Biochemist: The target is a GDSL-type esterase/lipase family protein from an unclassified Roseateles, possibly just one domain of it.

Its sequence: MKRRRVLHPTLVGFLVSLAGLTELTVAAEPVPGTVVLEGFQANPARPRQRLLVVGDSTAVGTGASAPAQSLVGLIGRAHPDWMIRNLALDGAKLEDIAAQLRVGAESYDRLLILGGGNDVIRLSSLPQMREQLNTILSLAKQRSSTVVLMPAGNVGNAPFFFWPLSRWMTQRSRELHALAAQLAAVHEVSYVRLFKERAEDPFVAQAKLLHADDGIHPSDAGYALWLRELQAQAPGLF

The starting 78-residue minibinder: DREERRRRLRRQLERLFRRLDELSDGPASEEVIREFVLVVIQMQMIAMALGYDHRVFAAAIKDDVQEKFERLERKLAR

What is the site like?

Structural biologist: Largely hydrophobic. It centers on the target's stretch from Pro159 to Trp168, rich in aromatic rings, with Ile121 to Leu123 and Asp214 alongside. The binder faces it mainly with its second and third helices. All the structures and binding changes here are computed by a prediction model, not measured.

Biochemist: The starting design is our baseline. In its second helix, Ile41 packs against the target's Ile121, Phe161 and Leu165. What does I41H do?

Structural biologist: Predicted affinity falls sharply. The binder shifts, and His41 keeps only Ile121, while the binder's Val37 picks up Leu165. A polar, rigid ring probably fits poorly among these hydrophobic side chains.

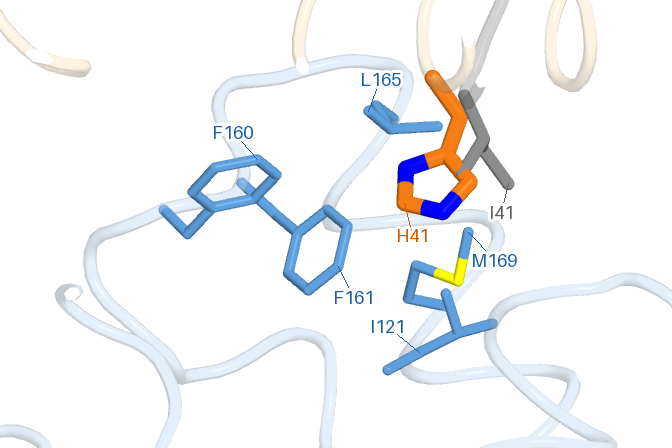
I41H near the target's Ile121, Phe161 and Leu165, with the old side chain gray, the new one orange and target residues blue. Here and below, any dashes link polar atoms that lie close in one sampled model; the description keeps to bonds found in a majority of the models.

Biochemist: The next round combines L13M and R19A in the first helix with E70D in the third. Leu13 and Arg19 have no steady target contact, and Glu70 just grazes the target's Trp163.

Structural biologist: It scores far below the baseline. None of the new residues holds a contact, and the binder's Gln66 loses its hydrogen bond to the Trp163 backbone as the pose moves. No single mutation can be blamed.

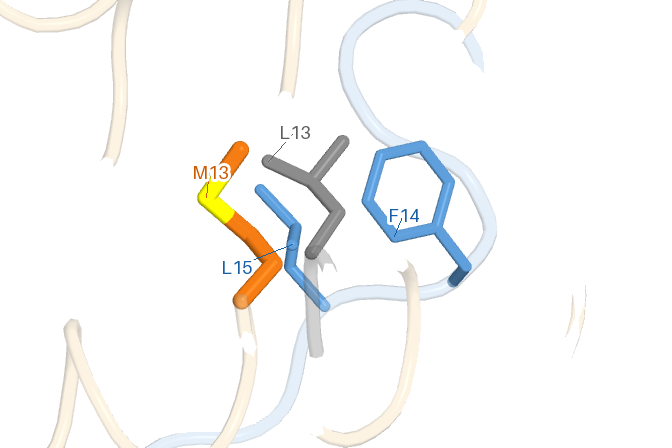
L13M with the target's Phe14 and Leu15.

Biochemist: What about I41Y, M48Y and Q66L? Besides Ile41, that replaces Met48, which lies against the target's Phe160 and Asp214, and Gln66, which packs on Trp163 and bonds to its backbone.

Structural biologist: The trio underperforms badly in silico. Tyr41 trades Leu165 for Phe160, Tyr48 keeps only Asp214, and Leu66 touches Trp163 without the hydrogen bond, which its side chain cannot make. The bulky rings may force the binder out of position, though the effects aren't separable.

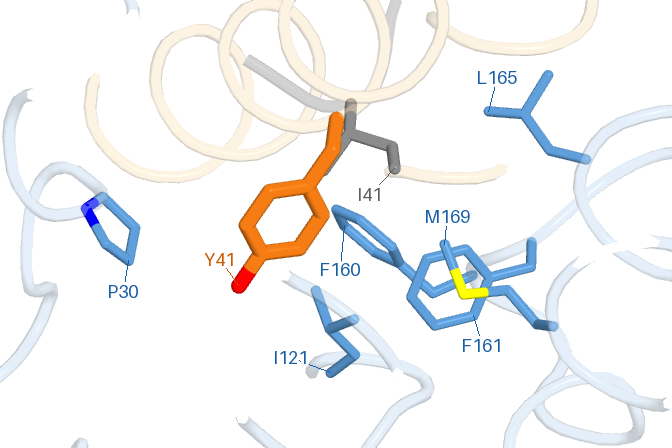
I41Y among the target's Ile121, Phe160, Phe161 and Leu165.

Biochemist: And L13V and R19I, with Y52K in the loop after the second helix? None of the original residues steadily touches the target.

Structural biologist: That ranks much lower, with no reliable placement of the binder. Contacts don't explain it. Valine and isoleucine branch at the beta carbon and favor helices less than the residues they replace, so the binder's fold might suffer.

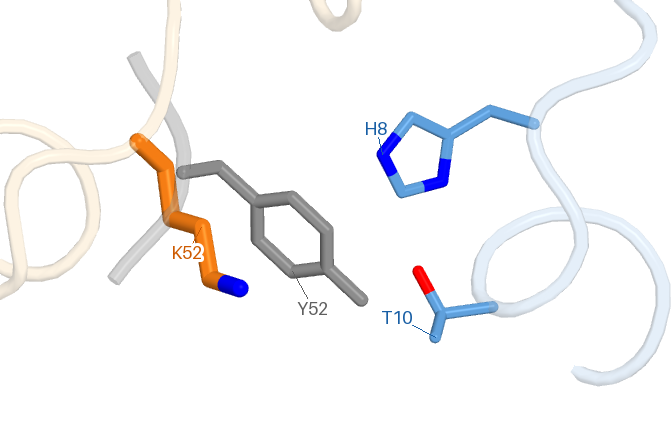
Y52K with the target's His8 and Thr10.

Biochemist: Then E14I, D63F and V65Y. The binder's Glu14 and Asp63 lack steady contacts, while Val65, in the third helix, rests on the target's Phe162.

Structural biologist: Predicted affinity drops steeply, and the model settles on no convincing pose. Tyrosine could crowd Phe162, or replacing acidic residues with hydrophobic ones could disturb the binder's surface.

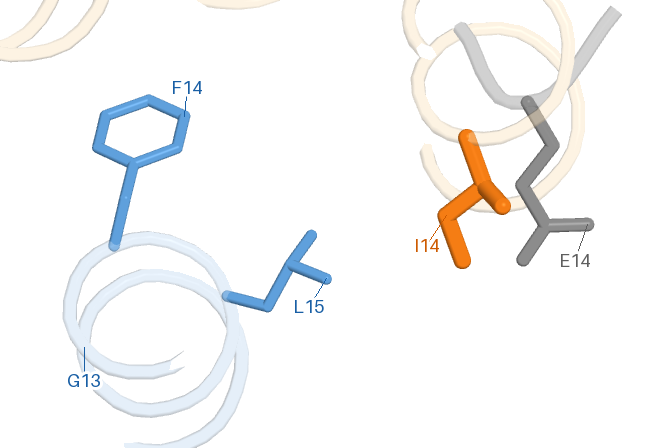
E14I with the target's Gly13, Phe14 and Leu15.

Biochemist: How does I46V fare alone? Ile46 is in the second helix, without a steady target contact.

Structural biologist: It scores about level with the baseline, which stays. The pose moves, but Val46 makes no contact either, so the missing methyl group seems to matter little.

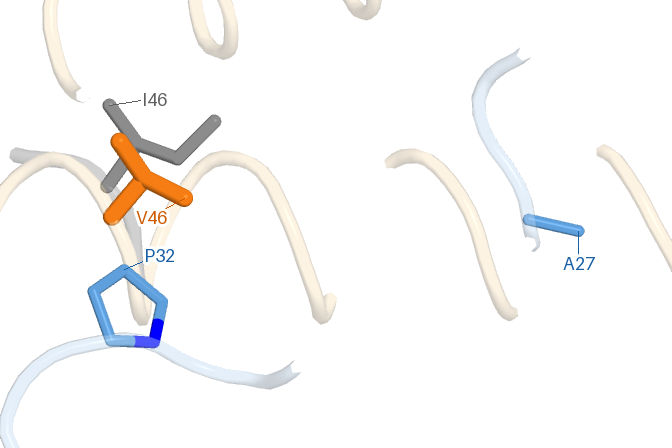
I46V with the target's Ala27 and Pro32.

Biochemist: What if Met48, against the target's Phe160 and Asp214, takes the mutation M48I?

Structural biologist: The design ranks lower. Ile48 retains Phe160 but loses Asp214. A shorter side chain that branches near the backbone probably can't span both as flexible methionine does.

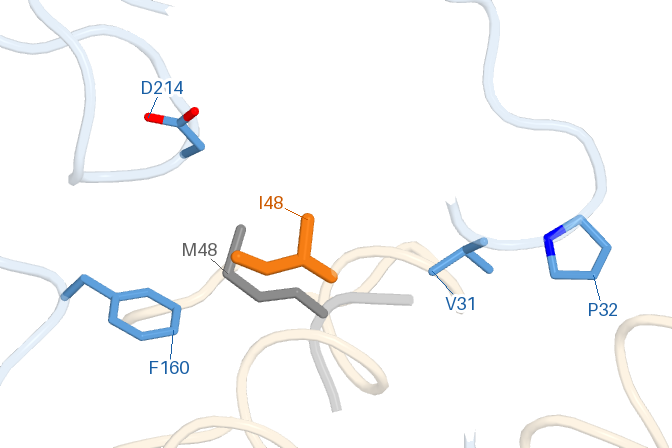
M48I near the target's Phe160 and Asp214.

Biochemist: And Q66E alone, where the glutamine packs on the target's Trp163 and bonds to its backbone?

Structural biologist: It underperforms the baseline in silico. Glu66 still touches Trp163, but the hydrogen bond is gone, and the binder's Val40 gaining Phe162 doesn't compensate. Glutamate has the same shape but no side-chain donor, and its charge may be unwelcome by an aromatic ring.

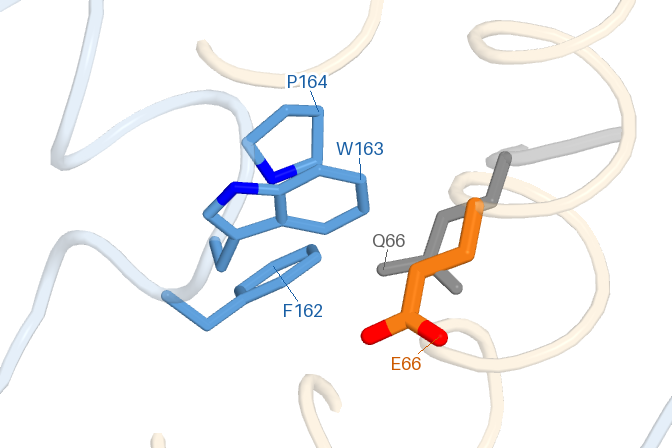
Q66E beside the target's Phe162, Trp163 and Pro164.

Biochemist: Back to Ile41, among the target's Ile121, Phe161 and Leu165. What happens with I41T?

Structural biologist: Predicted affinity rises, and this becomes the baseline. Thr41 touches only Phe161, so extra contact at this position isn't the explanation. Threonine is branched like isoleucine but smaller, and may let the helix settle more comfortably. That would also fit the poor showing of the larger histidine and tyrosine.

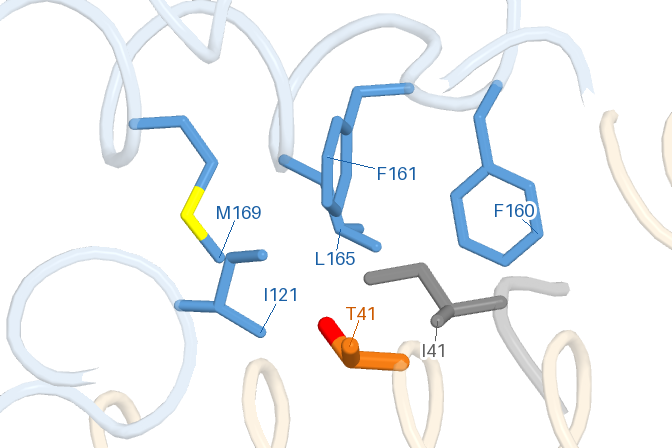
I41T near the target's Ile121, Phe161 and Leu165.

Biochemist: With Thr41 carried forward, what does L38M do? Leu38, a helical turn away, packs against the target's Arg122 and Leu123.

Structural biologist: It scores below the new baseline. Met38 holds Leu123 but not Arg122, and the binder's Val37 slips off Leu123. Leucine's branched tip seems to fill this spot better than a slender methionine.

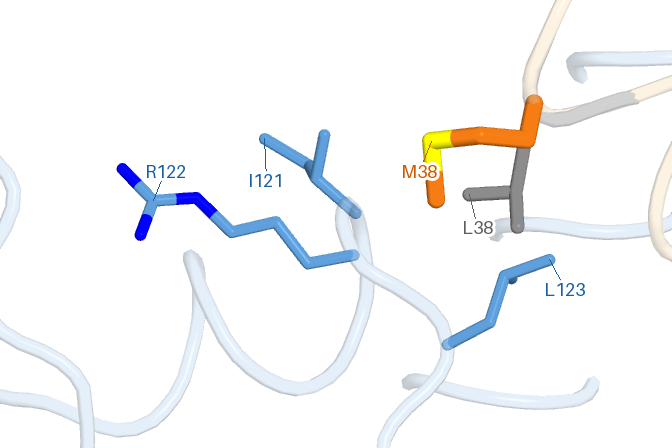
L38M beside the target's Ile121, Arg122 and Leu123.

Biochemist: Now L13F and F17L in the first helix, with Q42I in the second. None of those positions steadily contacts the target in this baseline.

Structural biologist: The variant ranks far lower. Ile42 reaches the target's Leu21, but the binder's Val37, Thr41 and Met45 lose Leu123, Phe161 and Phe160, respectively. The shifted pose appears to trade central packing for a peripheral contact.

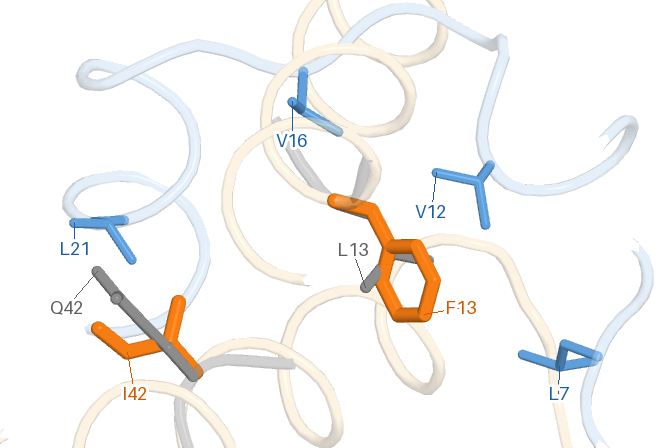
L13F and Q42I with the target's Leu7, Val12, Val16 and Leu21.

Biochemist: What about R34M, H54D and I61H? Arg34, in the second helix, bonds to the target's Leu123 backbone and packs on Leu123 and Trp168. In the third, His54 meets Pro159, Phe160, Asp214 and Gly215, and Ile61 meets Phe162.

Structural biologist: Predicted affinity falls a long way, and no dependable pose emerges. Each mutation is suspect: methionine can't replace arginine's hydrogen bond, aspartate would face the like charge of Asp214, and histidine would bring polarity to Phe162.

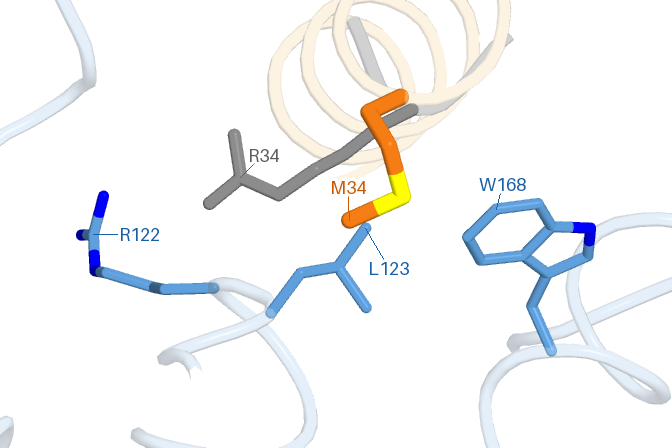
R34M with the target's Arg122, Leu123 and Trp168.

Biochemist: The next round has T41I, V56E and Q66E. Thr41 touches the target's Phe161, Val56 in the third helix has no steady partner, and Gln66 still packs on and bonds to Trp163.

Structural biologist: Together they score far below the baseline. Ile41 touches Ile121 and Phe161, Glu56 finds no partner, and Glu66 again loses the hydrogen bond. This agrees with the single mutations at 41 and 66, though Glu56's share is unknown.

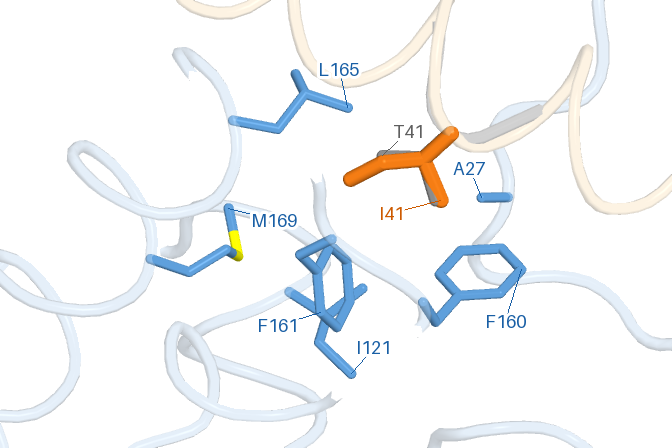
T41I among the target's Ile121, Phe161 and Leu165.

Biochemist: And L13F, E14T and M48L? The binder's Leu13 and Glu14 hold no steady contact, while Met48 spans the target's Phe160 and Asp214.

Structural biologist: The ranking hardly moves, so the baseline stands. Leu48 keeps both partners, unlike isoleucine or tyrosine, suggesting that spanning them matters. The binder's Phe13 meets the target's Phe14 and Leu15, and its Ala60 meets Thr10, with no net benefit.

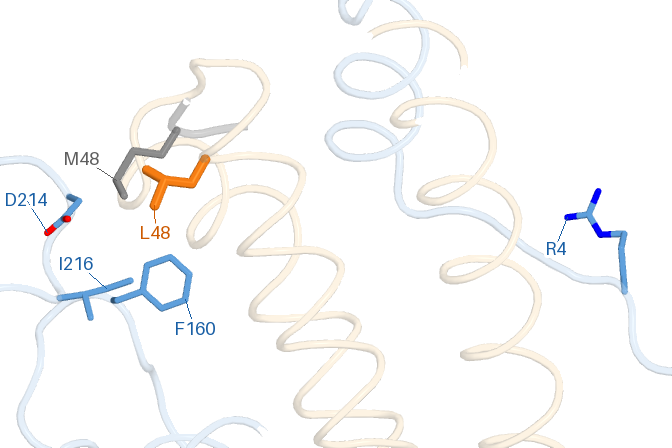
M48L near the target's Phe160, Asp214 and Ile216.

Biochemist: What of R10Y, Q12L and L13A, all at first-helix positions without steady target contacts?

Structural biologist: They underperform in silico. Tyr10 reaches the target's Leu18 and Ala13 brushes Phe14, but the binder's Val37 loses Leu123. Again, contacts near the target's N-terminus seem a poor exchange for packing at the main site.

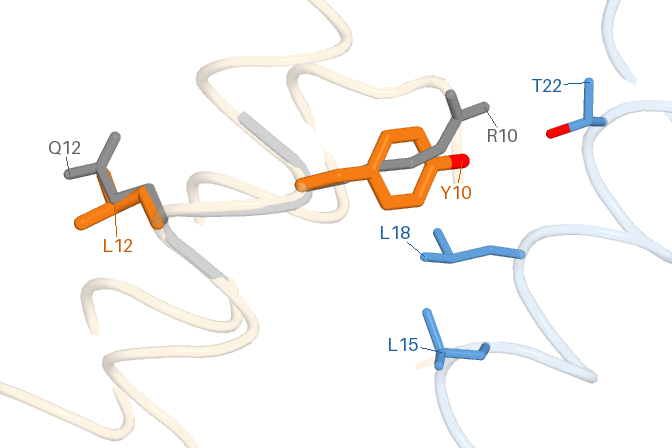
R10Y and Q12L with the target's Leu15, Leu18 and Thr22.

Biochemist: Then I46T, K62A and F69Y. Ile46 has no steady partner. In the third helix, Lys62 lies against the target's Phe162, and Phe69 against Trp163 and Pro164.

Structural biologist: This scores above the baseline and replaces it. Tyr69 keeps the ring's packing and adds a hydrogen bond to the target's Trp168. Ala62 still touches Phe162, now joined by the binder's Val40, and Thr46 makes no contact. Meanwhile Thr41 leaves Phe161 and Gln66 loses its hydrogen bond, so neither interaction is indispensable. The tyrosine hydroxyl and a less crowded Phe162 are plausible reasons, but neither is tested alone.

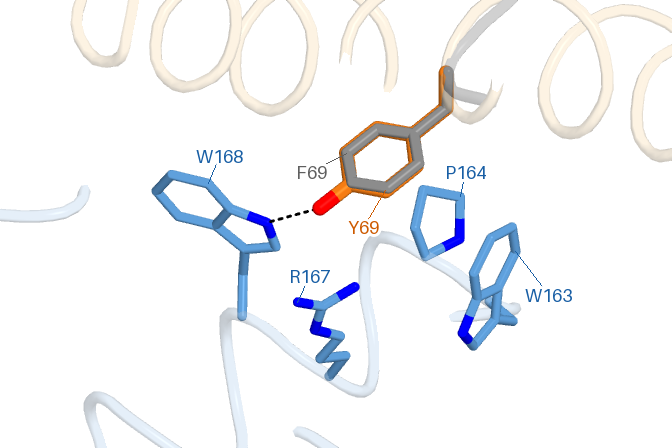
F69Y with the target's Trp163, Pro164, Arg167 and Trp168.

Biochemist: From there, what do E67A, Y69R and E70R do in the third helix? Glu67 has no steady contact, Tyr69 packs on the target's Trp163 and Pro164 and bonds to Trp168, and Glu70 touches Trp163.

Structural biologist: Predicted affinity plunges, and the binder can't be placed with confidence. The aromatic ring is gone, and the helix becomes much more positive near the target's Arg167. Either could contribute.

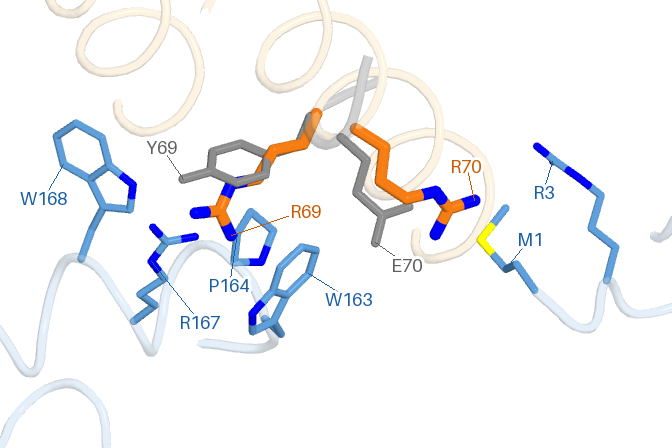
Y69R and E70R with the target's Trp163, Pro164, Arg167 and Trp168.

Biochemist: So which design comes out best?

Structural biologist: The one carrying I41T, I46T, K62A and F69Y. It ranks far higher than the start, with a confidently predicted interface.

Its sequence: DREERRRRLRRQLERLFRRLDELSDGPASEEVIREFVLVVTQMQMTAMALGYDHRVFAAAIADDVQEKYERLERKLAR

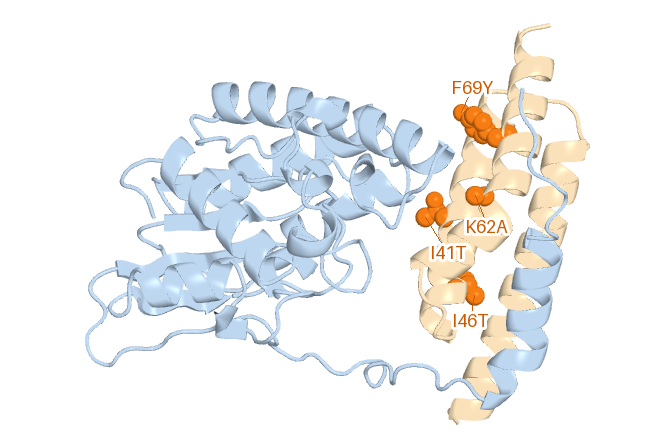
The final complex, with the target pale blue, the binder pale orange and the side chains that differ from the start as orange spheres.

Biochemist: What does this target want from a binder?

Structural biologist: The predictions favor close, uncrowded packing on its aromatic stretch. The binder's Val40, Ala58, Ile61, Ala62 and Val65, all small or aliphatic, surround the target's Phe162. Gln44 bonds to the backbone of Phe160, while Met45, Met48 and His54 pack on that residue. Position 48 does best spanning Phe160 and Asp214, with methionine or possibly leucine.

Along the second helix, Ile33 and Val37 cover the target's Trp168, Arg34 bonds to the Leu123 backbone, and leucine suits position 38, against Arg122 and Leu123. Position 41 prefers small threonine. On the third helix, the best design has neutral Gln66 against Trp163, Tyr69 packing on Trp163 and Pro164 and bonding to Trp168, and Glu73 in a salt bridge with Arg167. Several of these residues are never varied, so their support comes from the modelled structure alone.

The predictions argue against rings at 41, methionine at 38, isoleucine at 48 and glutamate at 66. Less certainly, they disfavor acid facing the target's Asp214, positive charge near its Arg167, and peripheral hydrophobic contacts gained at the expense of the central packing.